A nanobody against a GIY-YIG nuclease family protein

The starting design is a nanobody of 119 residues, modelled against a GIY-YIG nuclease family protein from Gammaproteobacteria with all three CDR loops and part of its framework in contact.

Target: MNHQNTPAATPWYVYMVRCCDDSLYTGITSDPVRRARQHNGDLVNGARYTRVRRPVTLVFVEAAVNRSAAAKREHAIKSMSRNRKESLVQQSHEVNQLQASANNH

Starting nanobody: EVQLVESGGGVVQPGGSLRLSCAASGSIASFIALAWYRQAPGKQRELVALILRSGNGDSADSVKGRFTISRVNAKDTVYLQMNSLRPEDTALYYCYMFLIRGLRQYHYWGQGTLVTVSS

Predicted complex (target, then binder):
């Protein structure tokens, strides 16, 4: 096993954040918690949509075998009705205990 | 703290099958991702298969159709069924589980189980 500083491979993730206006934003990332911090402005390179709707809360994360699979899943989720998106969020919230952004300061 | 222990590795001929198991010391129901990785000598660790909380599984292109991941939450165990094994599947196979709790991400790795495919 190579013990050098090469980072371990991780899956790609599809995620949703809930914005302050209760809208849902869907994206993909290799680092869901860091991406949520970017959306909230704790780190650079957020998104225009979420910048004006802060604070945002990470409410859904789902792994994918690679970036292409994550992008396909992202597209599918974006096409879902709001009710179906909320069902995904509820299942994720009950199991993963995703935290609101209240402690970002 | 969750500990992962893999088992089921061994020596097998090309075309053979093995079933790997990964026993977790705690509940796996809450984990976002449960997966198998492998690392062959001189190569980087690569994702082989993952399974979602929903039960949907997927595999890397290099093993698609030959390897199937599954989970049994009641046993806190993840499996990898490997069929039609080839010499290039020789590697150390690792169990991986991913959890987000609060503002922290937790990556859990097992110690690995060796699979050798050779005549």
């Amino acid at each position: 096993m190579n013990h050098q500083n090469t980072p371990a491979a991780t899956p790609w993730y599809v995620y949703m954040v809930r914005c302050c206006d209760d809208s849902l934003y869907t994206g993909i990332t290799s680092d869901p918690v860091r991406r949520a911090r970017q959306h909230n402005g704790d780190l650079v390179n957020g998104a225009r949509y979420t910048r004006v709707r802060r604070p945002v809360t990470l409410v859904f994360v789902e792994a994918a075998v690679n970036r292409s699979a994550a992008a396909k899943r992202e597209h599918a989720i974006k096409s879902m009705s709001r009710n179906r998106k909320e069902s995904l969020v509820q299942q994720s919230h009950e199991v993963n205990q995703l935290q609101a952004s209240a402690n970002n300061h | 703290e969750v500990q992962l222990v893999e088992s089921g590795g061994g020596v097998v001929q090309p075309g053979g099958s093995l079933r790997l198991s990964c026993a977790a010391s705690g509940s796996i129901a809450s984990f976002i991702a449960l997966a198998w990785y492998r690392q062959a000598p001189g190569k980087q660790r690569e994702l082989v298969a993952l399974i979602l909380r929903s039960g949907n599984g997927d595999s890397a292109d290099s093993v698609k159709g030959r390897f199937t991941i599954s989970r049994v939450n009641a046993k806190d165990t993840v499996y990898l069924q490997m069929n039609s094994l080839r010499p290039e599947d020789t590697a150390l196979y690792y169990c991986y589980m991913f959890l987000i709790r609060g503002l922290r991400q937790y990556h859990y790795w097992g110690q690995g189980t060796l699979v050798t495919v050779s005549s």

Residues are numbered sequentially along each chain, not by an antibody scheme. In CDR1, I32 rests on the target's V61, while CDR2 lies along target residues E62 to V65 and reaches V95. CDR3 meets the target's P11, Y13, D31 to V33, V61 and L98, and framework residues Y37 and L47 touch target A9 and V65. All structures and effects on binding come from a prediction model's assessment of the interface, not from measurement. Each trial makes swaps in the nanobody and is compared with the reference, the best design so far.

The first trial swaps S to T at position 30 and L to D at position 50. S30 grazes the target's V95, and L50 lies across target A63, A64 and V65. The variant ranks far lower, and the model cannot place it reliably. A carboxylate against these nonpolar side chains would give up water for little return, a likely cause, although the swaps are not tested apart.

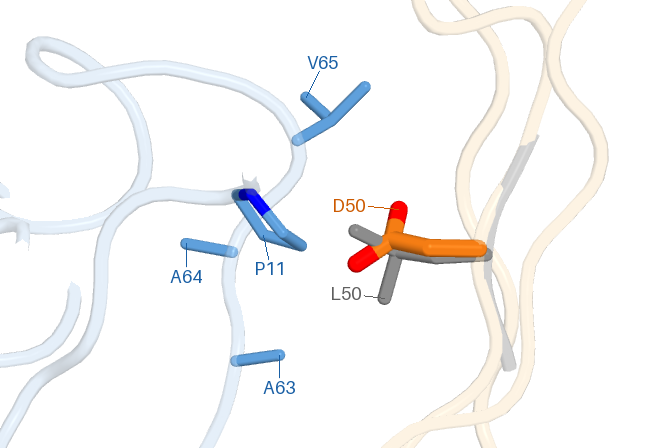
L to D at position 50, overlaid on the reference pose near target P11 and A63 to V65, with the old side chain gray, the new one orange and target residues blue. The close-ups each come from a single predicted structure, whose polar contacts are dashed; the text follows the consensus of the predictions, so the two can differ.

The second trial changes F to A at position 31, a CDR1 residue with no steady hold on the target. Predicted binding is about the same, and the reference stays. Alanine makes no lasting contact either, so the ring appears dispensable.

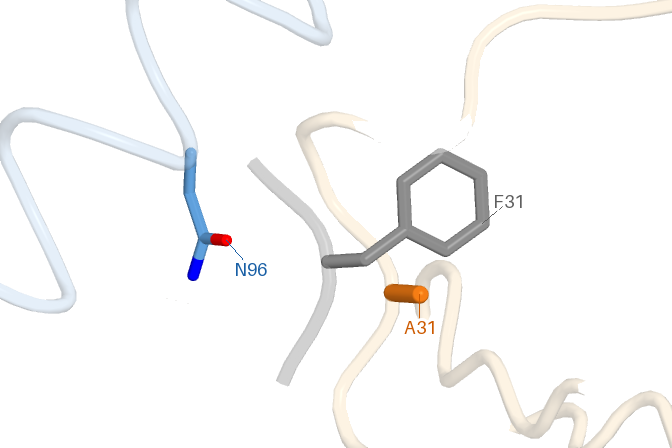
F to A at position 31, near target N96.

The third trial combines S to G at position 30, at the edge of target V95, with N to S at position 56, a CDR2 residue without consistent contact. The ranking hardly moves, and neither swap is kept. The pose shifts and G30 brushes target Q99, while S56 remains unengaged. Neither original side chain seems to carry much of the interface.

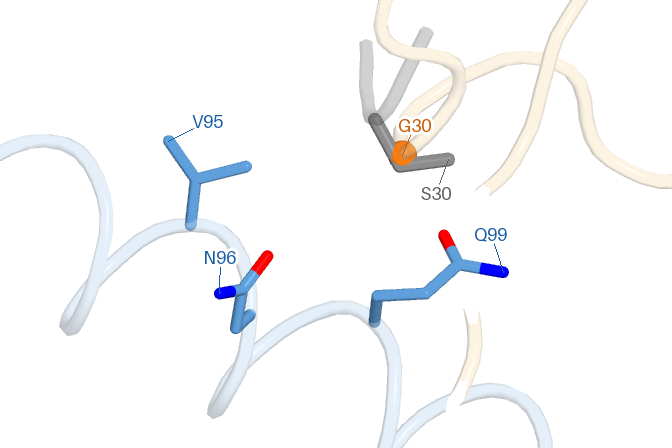
S to G at position 30, with target V95, N96 and Q99.

In the fourth trial, A to Y at position 33 replaces a CDR1 methyl group that just reaches the target's A63. The modelled interface deteriorates sharply, leaving no dependable pose. The space here probably cannot accommodate a broad, rigid ring.

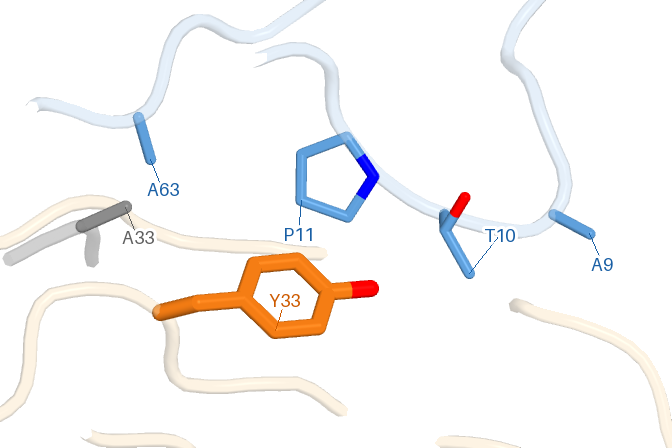
A to Y at position 33, with target A9, T10, P11 and A63.

The fifth trial pairs L to Y at position 50 with F to I at position 98. The leucine covers target A63 to V65, and the phenylalanine, in CDR3, leans on target Y13. Predicted binding is much weaker, and no convincing arrangement emerges. Tyrosine may crowd the first site while isoleucine removes an aromatic pairing at the second, but their shares cannot be separated here.

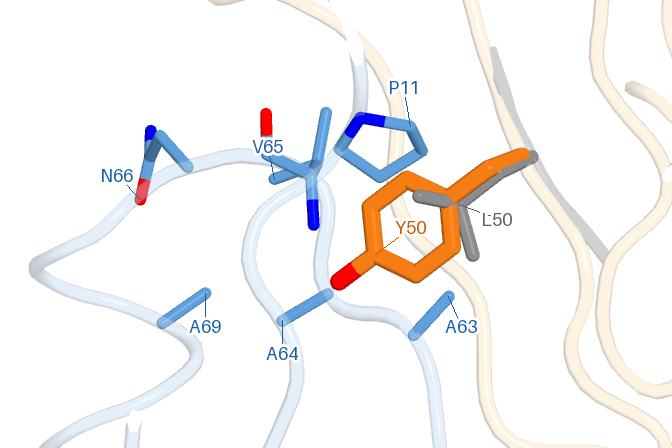
L to Y at position 50, overlaid on the reference pose near target P11, A63 to N66 and A69.

The sixth trial swaps L to S at position 103, where CDR3 skims the target's V33. The variant ranks level with the reference and is not carried forward. Serine keeps the same faint touch, while the nanobody's Y37 and W109 gain contacts with target T10 and A9. In this pose the leucine seems to contribute little.

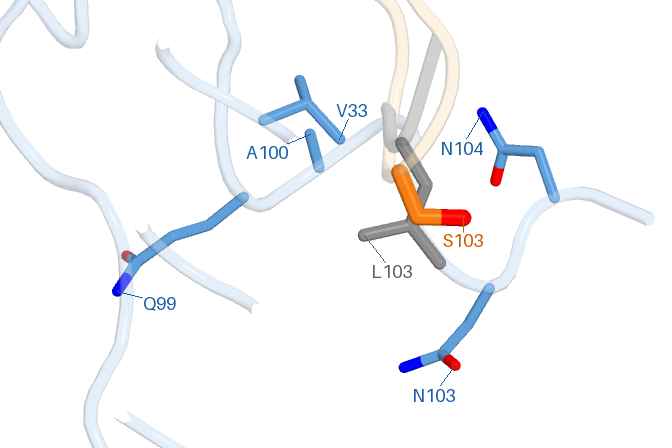
L to S at position 103, with target V33, Q99 and A100.

The seventh trial changes S to D at position 30, again on the fringe of target V95. The modelled interface is essentially unchanged, so the reference stands. Aspartate sits more fully against V95, but the position probably remains exposed enough for a charge to stay hydrated.

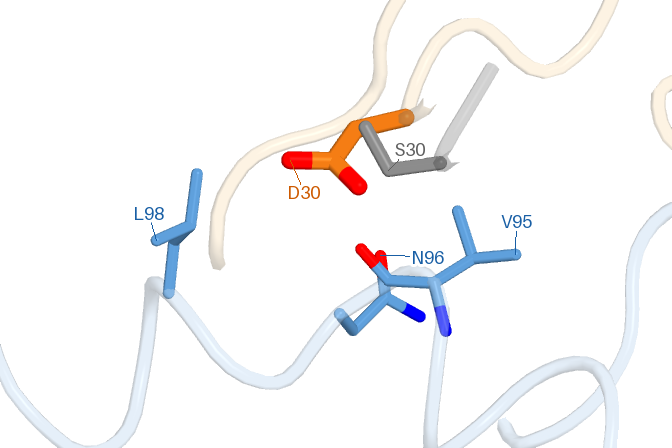
S to D at position 30, with target V95, N96 and L98.

The eighth trial swaps A to M at position 33, where alanine has only marginal contact with target A63. This variant ranks higher and becomes the reference. Methionine nestles against target P11 and A63, although the nanobody's Y96 leaves P11 and its Q105 loses a hydrogen bond to the backbone of target V33. A slender, flexible side chain can presumably fill a nonpolar gap that alanine leaves open and tyrosine cannot fit.

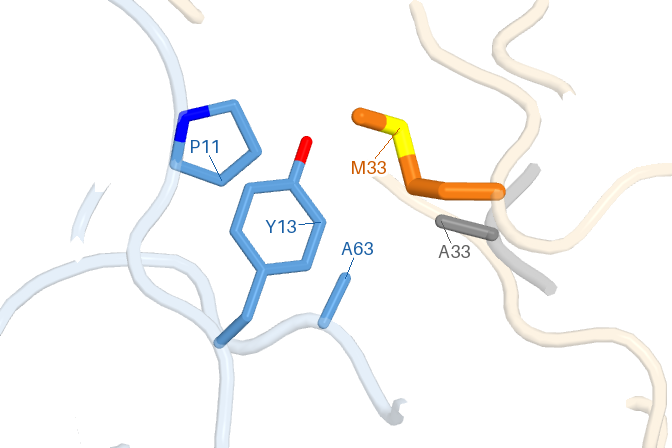
A to M at position 33, with target P11, Y13 and A63.

The ninth trial makes S to L at position 30 and Q to W at position 105. In the new reference, S30 rests against target Q99, while Q105 in CDR3 hydrogen-bonds to target D31 and touches V33. Predicted binding is far weaker. L30 still meets Q99, and W105 spreads over target Y13, D31, P32 and V33 without the hydrogen bond. The wider contact does not explain the fall; the bulky indole may fit awkwardly, but the leucine cannot be excluded.

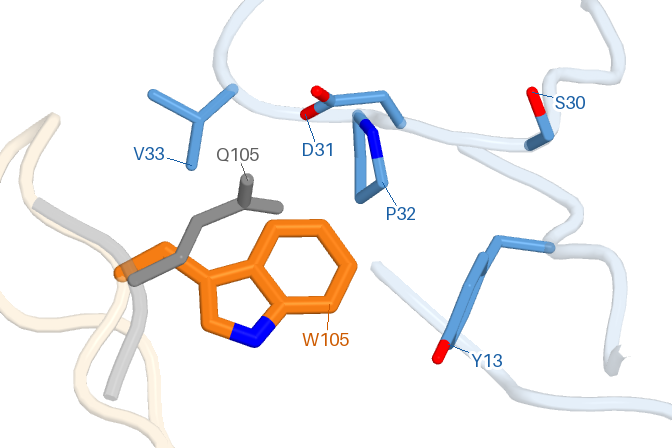
Q to W at position 105, with target Y13 and D31 to V33.

The tenth trial alters CDR2, with L to N at position 50 and L to F at position 52. These leucines lie against target A64 and V65 and against target E62 and A63, respectively. The design ranks far lower, and its placement becomes uncertain. A polar amide is probably a poor cover for alanine and valine, and the added ring may also obstruct the fit.

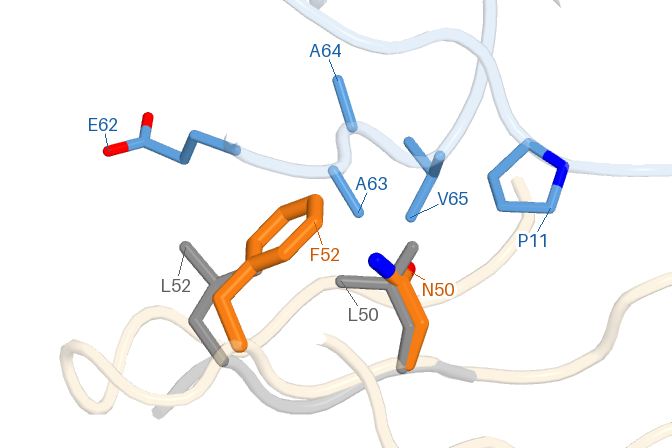
L to N at position 50 and L to F at position 52, overlaid on the reference pose near target P11 and E62 to V65.

The eleventh trial joins I to G at position 32 with L to R at position 52. I32 contacts target V61, and L52 contacts target E62 and A63. The modelled interface deteriorates severely, with no trustworthy pose. Glycine removes a hydrophobic contact and may loosen CDR1, though this pair alone cannot show which swap is responsible.

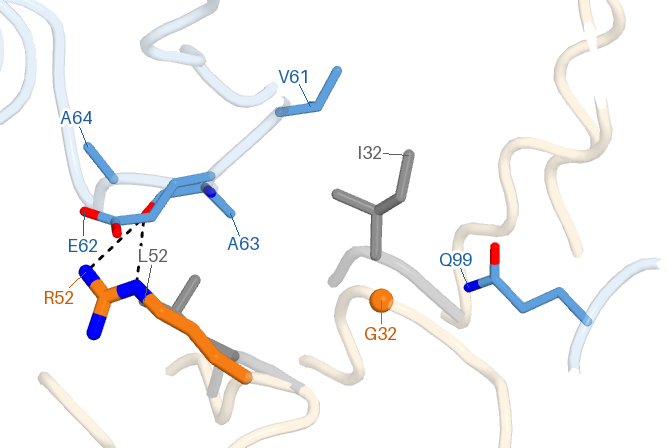
I to G at position 32 and L to R at position 52, with target V61 to A64 and Q99.

The twelfth trial also makes L to R at position 52, beside target E62 and A63, now with R to S at position 53, which touches target V95. Predicted binding is stronger, and both swaps enter the reference. R52 lies along E62 and hydrogen-bonds to the backbone of A63, while S53 keeps the V95 contact. Arginine plausibly suits an acidic neighbor and an available backbone carbonyl, but the gain belongs to the pair. The result points toward G32 as the previous trial's problem, although adjacent arginines at 52 and 53 could also have interfered.

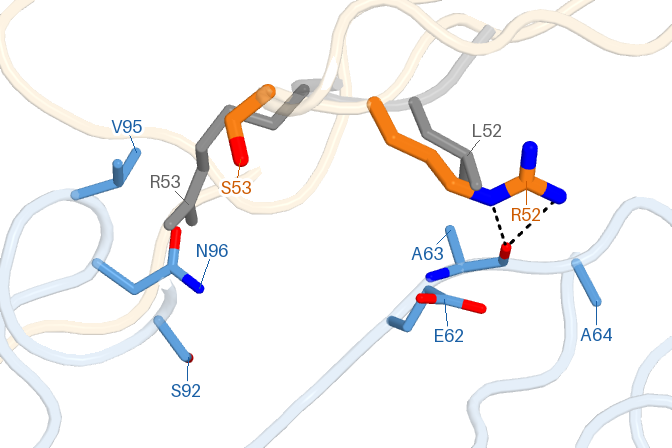
L to R at position 52 and R to S at position 53, with target E62 to A64, S92, V95 and N96.

The thirteenth trial swaps D to E at position 58, where CDR2 rests on the target's V65. The ranking holds steady, and aspartate is retained. Glutamate makes the same contact, so its extra methylene apparently finds nothing useful.

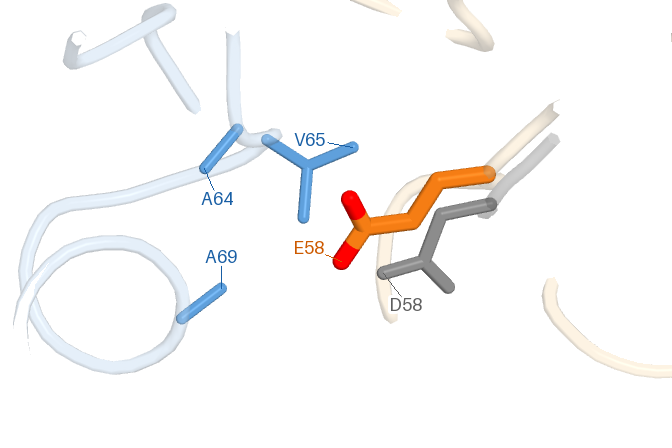
D to E at position 58, with target A64, V65 and A69.

The fourteenth trial makes S to E at position 59 and I to P at position 100. S59 lightly touches target V65, whereas I100 in CDR3 sits among target P32, V33 and L98. The variant ranks much lower. E59 remains peripheral, P100 keeps only L98, and the nanobody's I32 loses a contact with target Y13. Proline is the likelier cause, since it covers less of this hydrophobic cluster and constrains the loop's backbone.

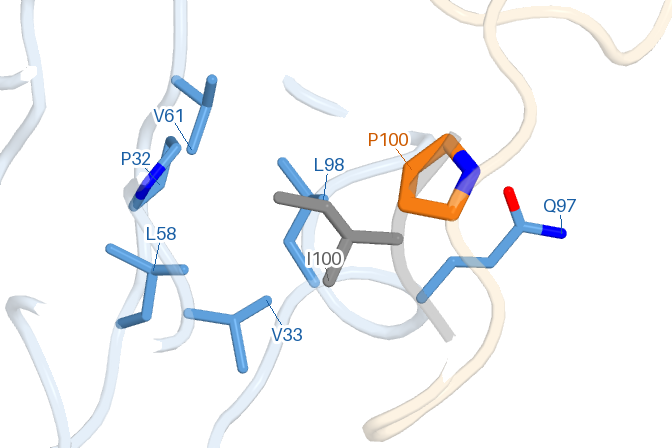
I to P at position 100, with target P32, V33, L58, V61, Q97 and L98.

The fifteenth trial changes G to N at position 102 and Q to M at position 105. The glycine grazes target Q99, and the glutamine hydrogen-bonds to target D31 and touches V33. The modelled interface improves, and this design becomes the reference. N102 pairs backbone to backbone with target Q97 and L98, and lies against A100, hydrogen-bonding to its backbone. M105 rests on D31 and V33 without the former hydrogen bond. The nanobody's L103 gains contact with target L58 and a backbone bond to L98, while the backbone of its F31 bonds to target N96. The pair seems to settle CDR3 against the target's C-terminal loop, though neither swap can be credited alone.

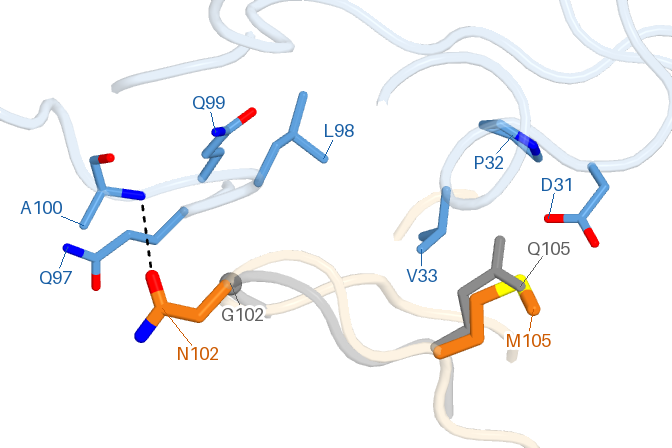
G to N at position 102 and Q to M at position 105, with target D31 to V33 and Q97 to A100.

The sixteenth trial makes F to I at position 98 by itself, replacing the ring that meets target Y13. Predicted binding is weaker, so phenylalanine stays. I98 touches target P11 instead, and the nanobody's M105 gains contact with target Y13 and P32. Meanwhile, CDR1 residues S30 and F31 lose their hydrogen bonds to target V95 and N96, and I32 leaves target V61. The aromatic contact probably helps position the neighboring loop as well.

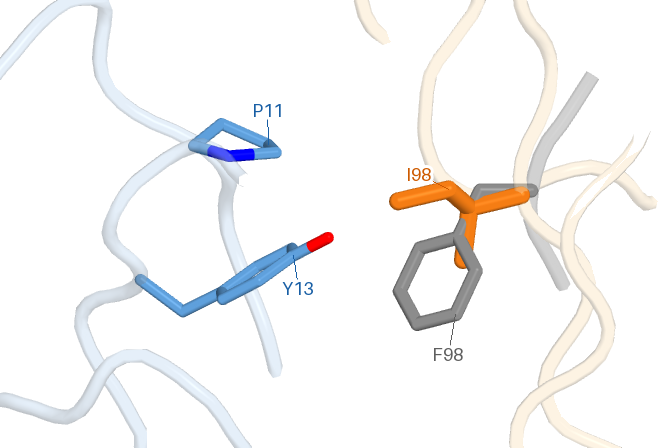
F to I at position 98, with target P11 and Y13.

The seventeenth trial combines L to F at position 50 with I to V at position 100. L50 spans target A63 to V65, and I100 contacts target P32, V33, V61 and L98. The design ranks far lower and has no reliable pose. Both swaps preserve hydrophobic character, so shape is the probable issue: too much bulk at 50, too little at 100, or both.

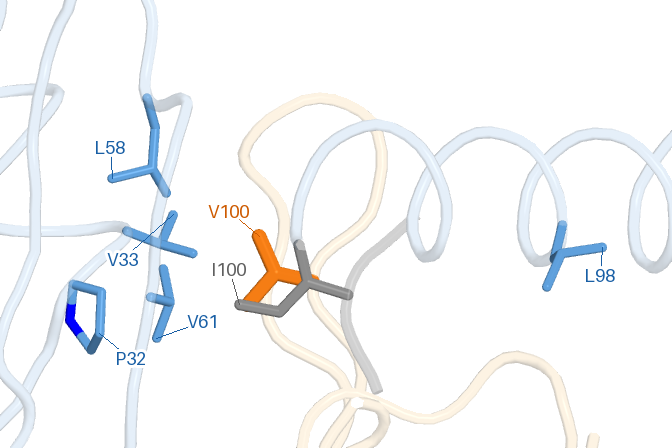
I to V at position 100, with target P32, V33, L58, V61 and L98.

The best design overall comes from the fifteenth trial and carries M33, R52, S53, N102 and M105. It ranks far higher than the start, and the model is confident of its interface.

Final nanobody: EVQLVESGGGVVQPGGSLRLSCAASGSIASFIMLAWYRQAPGKQRELVALIRSSGNGDSADSVKGRFTISRVNAKDTVYLQMNSLRPEDTALYYCYMFLIRNLRMYHYWGQGTLVTVSS

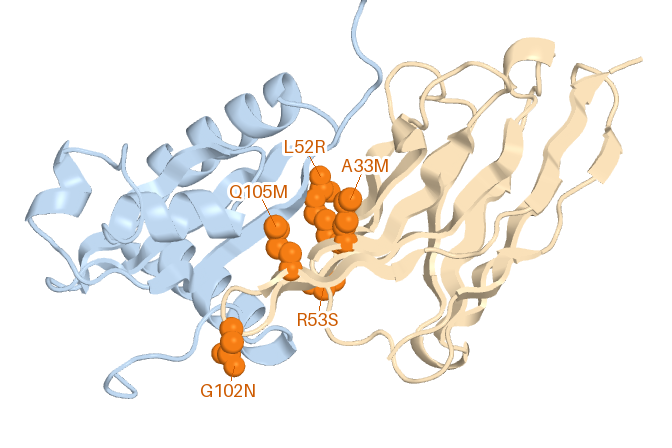
The final complex, with the target pale blue, the nanobody pale orange and side chains that differ from the start as orange spheres.

Against this target, the predictions favor closely fitted hydrophobic side chains. The nanobody needs a flexible one such as M33 against target P11 and A63, and does better with aromatic F98 against target Y13. Its I32 beside target Y13 and V61, L50 over target A63 to V65, and I100 among target P32, V33, V61 and L98 are best preserved, although they were changed only in paired swaps.

Around these, the predictions favor polar groups that reach the target's backbone. The nanobody's R52, accompanied by S53, does this at target A63 beside E62. Its N102, accompanied by M105 against target D31 and V33, does so at the target's Q97 to A100 loop. Nanobody positions 30, 31, 56 and 58 tolerate some substitutions without benefit. The clearest things to avoid in the nanobody are tyrosine at 33 and loss of the ring at 98; polar or aromatic residues at 50, glycine at 32, proline or valine at 100 and tryptophan at 105 are also suspect.